The target was the bacterial phosphotransferase system (PTS) lactose/cellobiose-specific IIA subunit.

Target sequence: MDIEMIVMKLVVCGGNARSSAIEALRSAKNGDFKHADERMEDAEKTIQEAHEVQTEMIQNELNGEKVEVGLLMVHAQDHLMNAMTVMDLCKEMIDILKKNNSR

Starting minibinder sequence: SGRDQRRLANIQRRVVAYVNDAVEANSGDVSLIPVATAGAFEREAQRIIDSAEDLLRTGGSLADFQRDLLHDILEILLIGRDRLARIRKANA

Predicted complex (target, then binder):
Amino acid sequence: MDIEMIVMKLVVCGGNARSSAIEALRSAKNGDFKHADERMEDAEKTIQEAHEVQTEMIQNELNGEKVEVGLLMVHAQDHLMNAMTVMDLCKEMIDILKKNNSR
Amino acid sequence: SGRDQRRLANIQRRVVAYVNDAVEANSGDVSLIPVATAGAFEREAQRIIDSAEDLLRTGGSLADFQRDLLHDILEILLIGRDRLARIRKANA
Repeated sequence: MDIEMIVMKLVVCGGNARSSAIEALRSAKNGDFKHADERMEDAEKTIQEAHEVQTEMIQNELNGEKVEVGLLMVHAQDHLMNAMTVMDLCKEMIDILKKNNSR
Repeated sequence: SGRDQRRLANIQRRVVAYVNDAVEANSGDVSLIPVATAGAFEREAQRIIDSAEDLLRTGGSLADFQRDLLHDILEILLIGRDRLARIRKANA
């Protein structure tokens, strides 16, 4: 397992998921809830790819495979966690916007 | 606007495909990657880098979070490209 490639995947997937979630919220603000749902679905798919890699790394460490943690890996985890938090907030805000617009 | 947003989306798709391919290709011993394979990944990384730099320079409608994403993509790809170049030279 190549740590630098894993870091690249986590940063890219986390960043893309966060960007898609914010785009979804912006679309909902403009009343385009179909596009908002599509972008949120893209964010969920992208974050799941990163989550699978993260899960593999944790399972490998529990099975005795040593994983070095450097500053780049910490940065990559921050991207992933930030993306998940942003996605949760965007989902709640989109729900609010849908409720206000359903009259 | 639409053109800058489509350029960004394309870069995002290409970099995800790139890292997925790189992870799969390097599941074994990275130091043993064939020269041609390392060269191909090095060239694709460079094409994405060029596109991201051009978009940062010319993309007037990008939001700050999108510029931050492009900078993060560039940083990671530059590191990976330089590593692949070292592997290619070592295995030549």

All structures and effects on binding described here were computed, and none was measured experimentally.

The first candidate carried I73Y in binder helix 3, where Ile73 had made no consistent contact with the target. The replacement was predicted to be strongly advantageous. Tyr73 packed against target Val12 and hydrogen-bonded to target Asn16, although binder Gln12 lost a backbone hydrogen bond with Asn16. The longer, hydroxyl-bearing side chain probably reached a surface that isoleucine could not. This candidate became the template, the best design so far and the basis for further replacements.

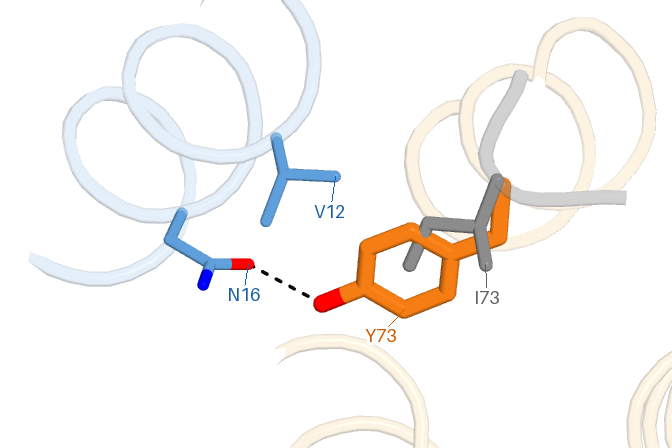
I73Y beside target Val12 and Asn16, with the old side chain in gray, the new one in orange and target residues in blue. Throughout, dashed lines are the polar contacts of just the one model drawn; a bond that most other predictions lack is treated as absent in the text.

I79L altered a helix 3 isoleucine that only grazed target Glu4 and Leu72. It was predicted to be tolerated, with no appreciable change, and the template was kept. Leu79 rested against target Leu72, while binder Tyr73 lost its packing with target Val12, so gains and losses may have cancelled.

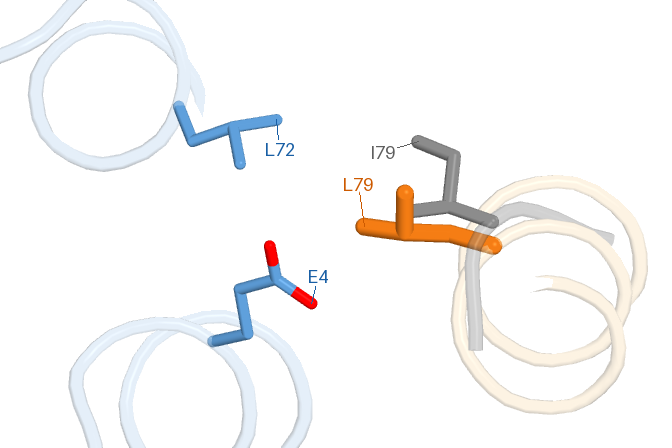
I79L with target Glu4 and Leu72.

In E75F, phenylalanine replaced a helix 3 glutamate that packed against and hydrogen-bonded to target His75. The predicted effect was neutral, and Glu75 was retained. The ring contacted target Val7, Val11, Leu72 and His75, but the hydrogen bond disappeared, and binder Val15 and Tyr73 no longer packed against target Val12. The added hydrophobic contact apparently only made up for these losses.

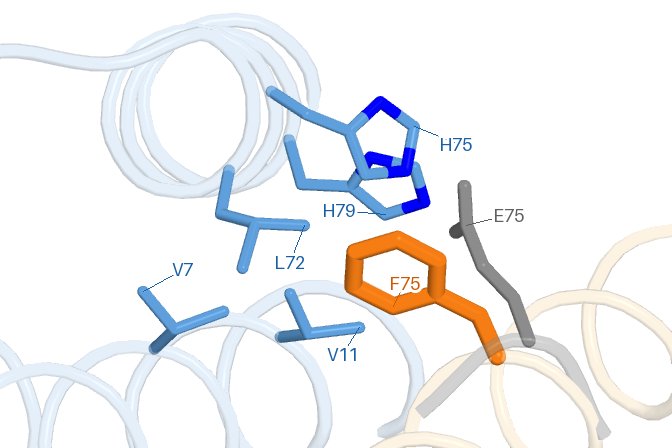
E75F among target Val7, Val11, Leu72, His75 and His79.

F65S removed a helix 3 aromatic ring that lay across target Ser19, Ile22, Glu23 and Arg26. This was predicted to be severely damaging. Ser65 made only marginal contact with target Arg18, Ile22 and Arg26, and was probably too small and polar to cover that stretch of helix.

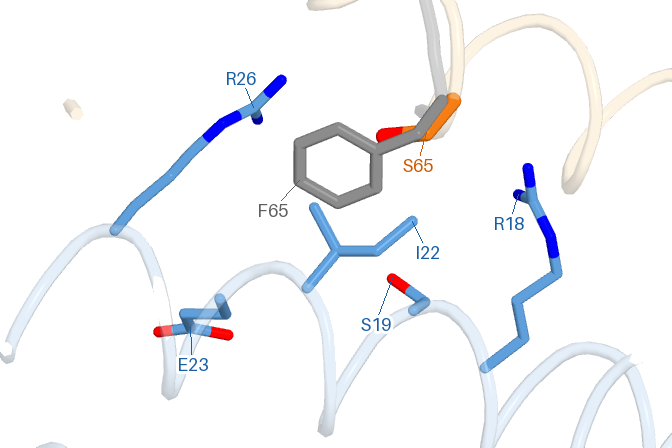
F65S facing target Arg18, Ser19, Ile22, Glu23 and Arg26.

The next candidate, Q66N, shortened a helix 3 glutamine that lightly brushed target Glu23. The replacement was predicted to be damaging. Asn66 nevertheless formed hydrogen bonds to target Ser19 and Glu23, while the binder's loop residue Val30 lost its packing with target Asp2. These contacts did not clearly explain the decline.

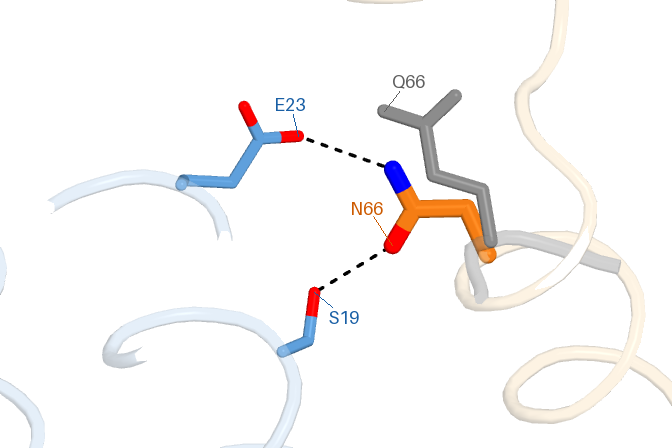
Q66N near target Ser19 and Glu23.

F65I put a branched aliphatic side chain in place of the ring covering target Ser19, Ile22, Glu23 and Arg26. A strongly damaging effect was predicted. The complex could not be modelled reliably, so no new contacts could be assigned. Together with the serine result, this suggested that the position needed the breadth or flat shape of phenylalanine, beyond hydrophobicity alone.

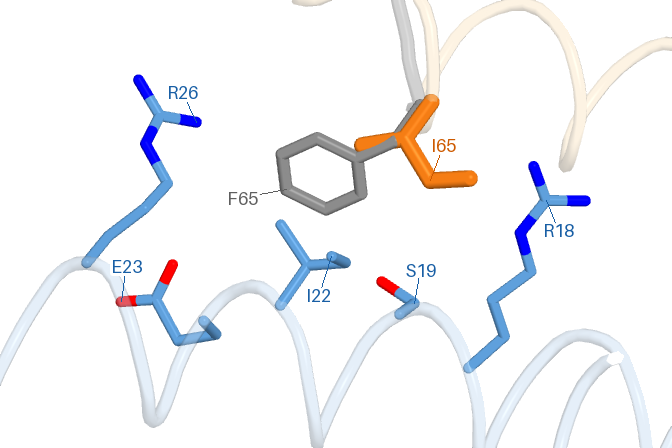
I65's replacement of the binder's phenylalanine (F65I), with target Arg18, Ser19, Ile22, Glu23 and Arg26.

I76Y enlarged a helix 3 residue that sat against target Met8, Val11 and Val12. It was predicted to be damaging. Tyr76 contacted target Val7, Met8, Val11 and His75 and hydrogen-bonded to that histidine, which lost both its hydrogen bond and its packing with binder Glu75. The ring may have been too bulky for this hydrophobic patch, displacing existing interactions as it made new ones.

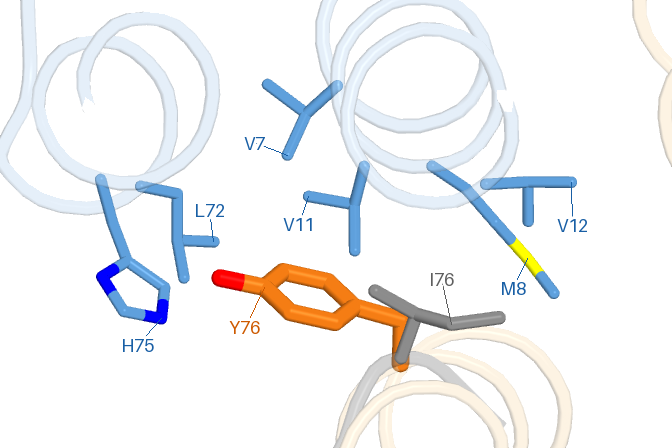
I76Y among target Val7, Met8, Val11, Val12, Leu72 and His75.

In helix 1, Q5G removed a side chain with no persistent target contact. The replacement was predicted to be tolerated but brought no gain and was not kept. Gly5 likewise had no steady partner, consistent with a peripheral position, although a salt bridge appeared between binder Asp68 and target Arg18.

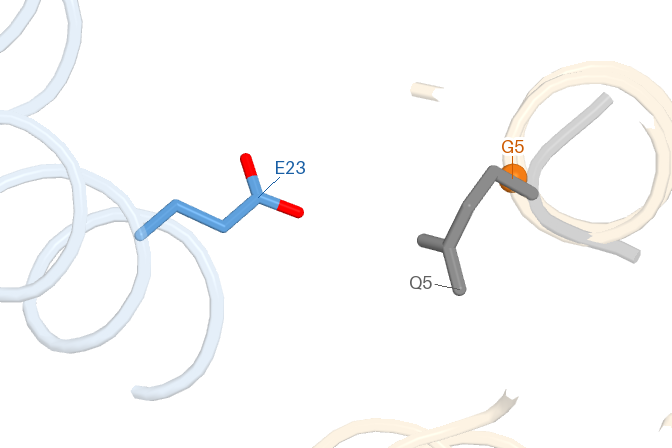
Q5G shown with target Glu23.

R83K exchanged a helix 3 arginine that formed salt bridges with target Asp2 and Glu4 and packed against the latter. Predicted binding was essentially unchanged, so the template stood. Lys83 kept both salt bridges and lay against target Asp2, Glu4 and Met5, while binder Arg86 also paired with Glu4. Either positive side chain seemed to suit this acidic patch.

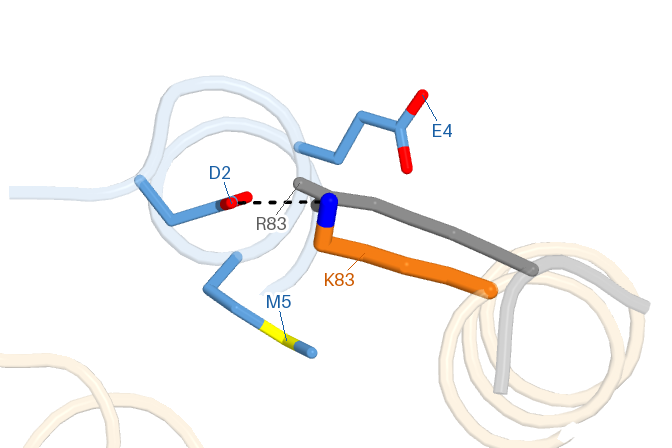
R83K beside target Asp2, Glu4 and Met5.

L84M changed a helix 3 leucine that had no sustained contact with the target. This candidate was predicted to be highly advantageous and became the template, now I73Y+L84M. Met84 made no steady contact either. Elsewhere, binder Val19, Leu69 and Ile79 gained packing with target Val12, Ser19 and Met8, respectively, while binder Val15 and Tyr73 lost theirs with target Val12. A subtle shift of the binder helices was possible, but the contacts did not account for so large an effect.

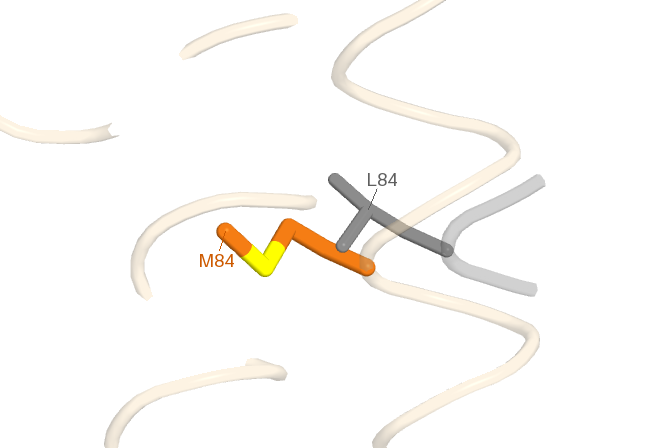
L84M, with no target residue near enough to be drawn.

L78R introduced a charge at another helix 3 position lacking a regular target partner. It was predicted to be tolerated, without benefit, and was not carried forward. Arg78 also stayed out of the interface, which probably explained the indifference, though binder Val19 lost its packing with target Val12.

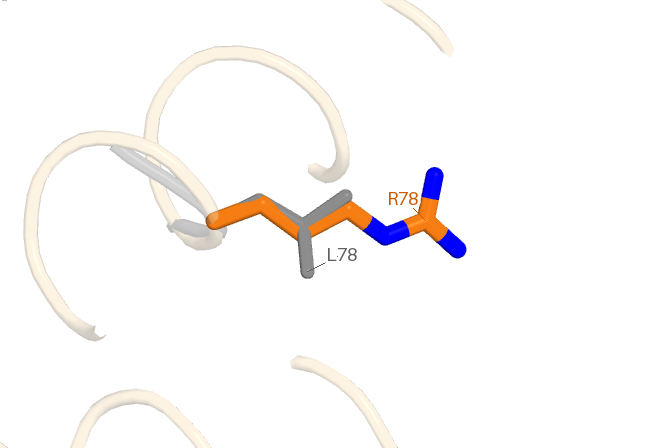
L78R, with no target residue within drawing range.

L69I moved the branch point of a helix 3 side chain that lay over target Gly15 and Ser19. The change was predicted to be damaging. Ile69 retained only the Gly15 contact, and hydrogen bonds from binder Gln66 and Asp72 to target Glu23 and His79 were lost, although binder Asp68 paired with target Arg18. Branching nearer the backbone may have fitted less well against these small target residues.

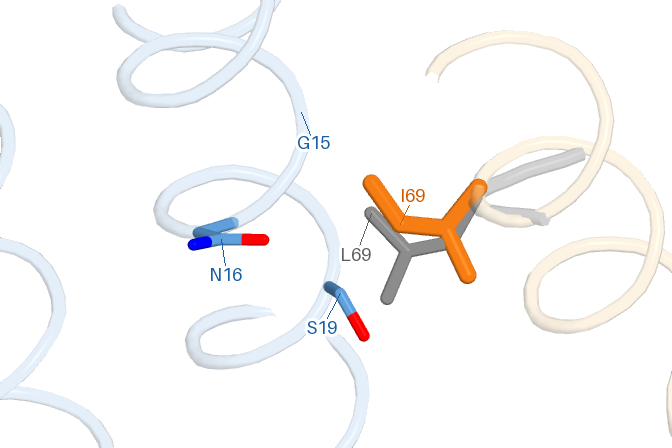
L69I opposite target Gly15, Asn16 and Ser19.

I76F placed a ring without a hydroxyl where isoleucine contacted target Met8, Val11 and Val12. It was predicted to be severely damaging. Phe76 reached target Val7 and kept Met8 and Val11, but gave up Val12. Binder Gln66 and Asp72 lost their hydrogen bonds to the target, and binder Ile79 its packing with target Glu4. Crowding was again a plausible cause, which tyrosine's hydrogen bond may have partly offset in the earlier template.

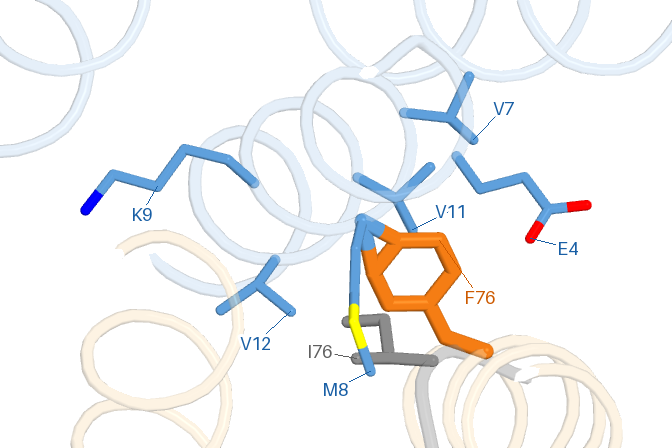
I76F among target Glu4, Val7, Met8, Lys9, Val11 and Val12.

I79L was then made in the current template, where binder Ile79 rested against target Glu4 and Met8. The prediction was again neutral, and isoleucine stayed. Leu79 kept both contacts and added target Val7, while binder Val19 lost target Val12. The two isomers appeared interchangeable here.

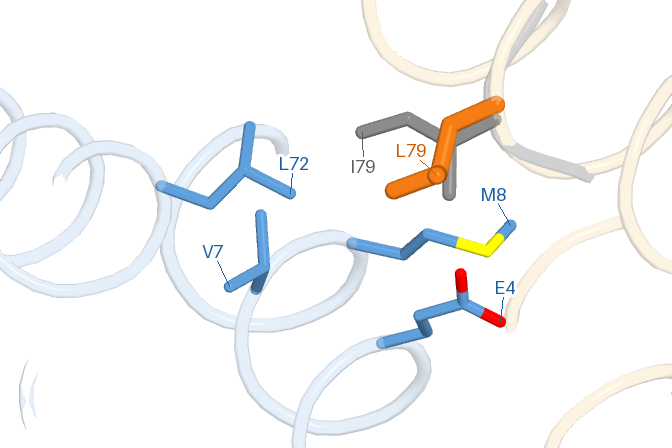
I79L with target Glu4, Val7, Met8 and Leu72.

I76A trimmed the side chain facing target Met8, Val11 and Val12 to a methyl group. The replacement was predicted to be advantageous and joined the template. Ala76 still touched target Met8 and Val11. In helix 1, binder Val15 and Val23 gained packing with target Val12 and Lys9, and binder Asn26 hydrogen-bonded to target Asp2. Less bulk may have let that helix settle against the target. The hydrogen bonds of binder Gln66 and Asp72 were lost here too, so their loss alone was unlikely to explain the declines with L69I and I76F.

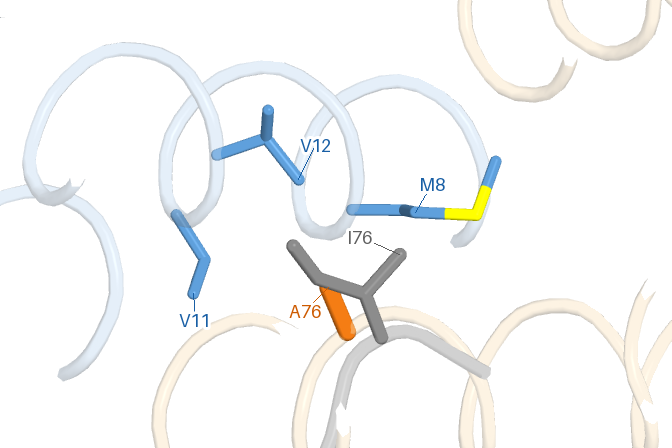
I76A facing target Met8, Val11 and Val12.

Near the end of helix 3, I87V shortened an isoleucine in only faint contact with target Asp2. It was predicted to be tolerated, with no net change, and was not adopted. Val87 had no stable partner, binder Met84 gained contact with target Met5, and binder Asn26 lost its hydrogen bond. This edge position probably contributed little.

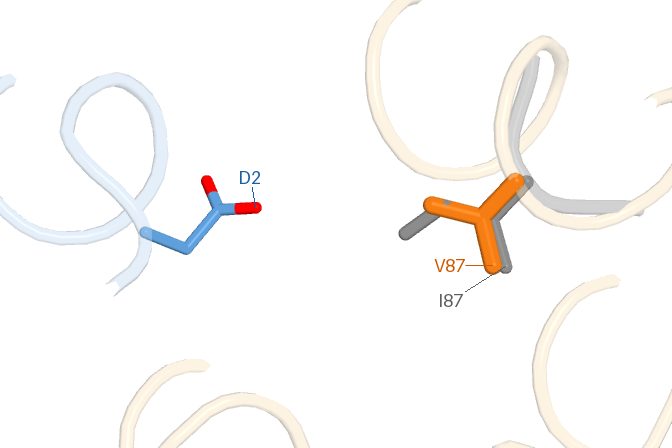
I87V near target Asp2.

L69I was repeated in the template containing Ala76, where the leucine still covered target Gly15 and Ser19. Once more, a damaging effect was predicted. Ile69 contacted target Gly15 and Asn16, while binder Val23 and Asn26 lost their contacts with target Lys9 and Asp2. The loss of target Ser19 in both templates suggested that leucine's reach mattered.

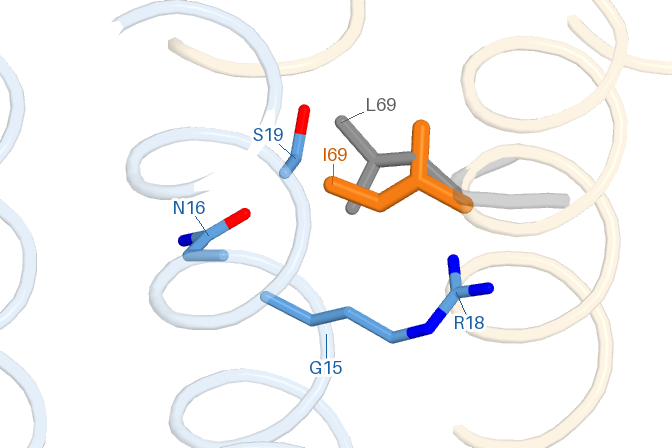
L69I opposite target Gly15, Asn16, Arg18 and Ser19.

N26A removed a helix 1 amide that hydrogen-bonded to target Asp2 and packed against Asp2 and Met5. The replacement was predicted to be tolerated without improvement, leaving the template in place. Ala26 only skimmed target Met1, Asp2 and Met5, while binder Met84 gained packing with Met5. That contact may have compensated, or the hydrogen bond may have been worth little.

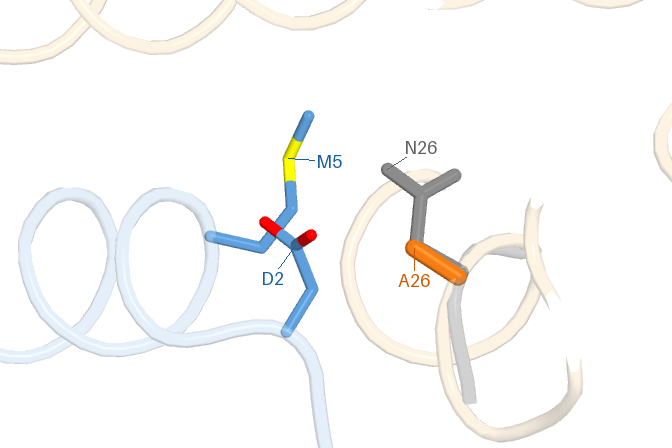
N26A beside target Asp2 and Met5.

The best design overall was I73Y+I76A+L84M, a combination predicted to be strongly advantageous relative to the start.

Final sequence: SGRDQRRLANIQRRVVAYVNDAVEANSGDVSLIPVATAGAFEREAQRIIDSAEDLLRTGGSLADFQRDLLHDYLEALLIGRDRMARIRKANA

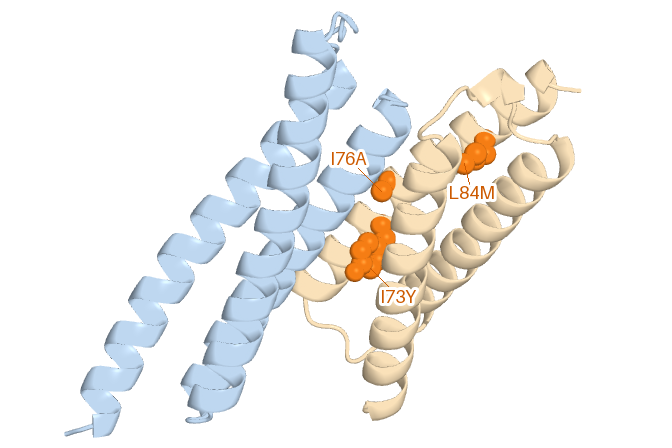
The whole final complex, with the target in pale blue, the binder in pale orange and the side chains of I73Y+I76A+L84M as orange spheres.

Against this target, the predictions favored a binder whose helix 3 matched side-chain size to each patch: phenylalanine at 65 across target Ser19, Ile22, Glu23 and Arg26, leucine at 69 over target Gly15 and Ser19, tyrosine at 73 reaching target Val12 and Asn16, and a small alanine at 76 against target Met8 and Val11. Either arginine or lysine at binder position 83 served target Asp2 and Glu4, and methionine was favored at 84 for reasons the contacts left unclear. In helix 1, binder Val15, Tyr18, Val19 and Val23 covered target Met5, Met8, Lys9 and Val12, but were never varied. Binder positions 5, 26, 75, 78, 79 and 87 accepted the replacements tried. The predictions disfavored serine or isoleucine at 65, asparagine at 66, isoleucine at 69 and aromatic rings at 76, even where these made new contacts.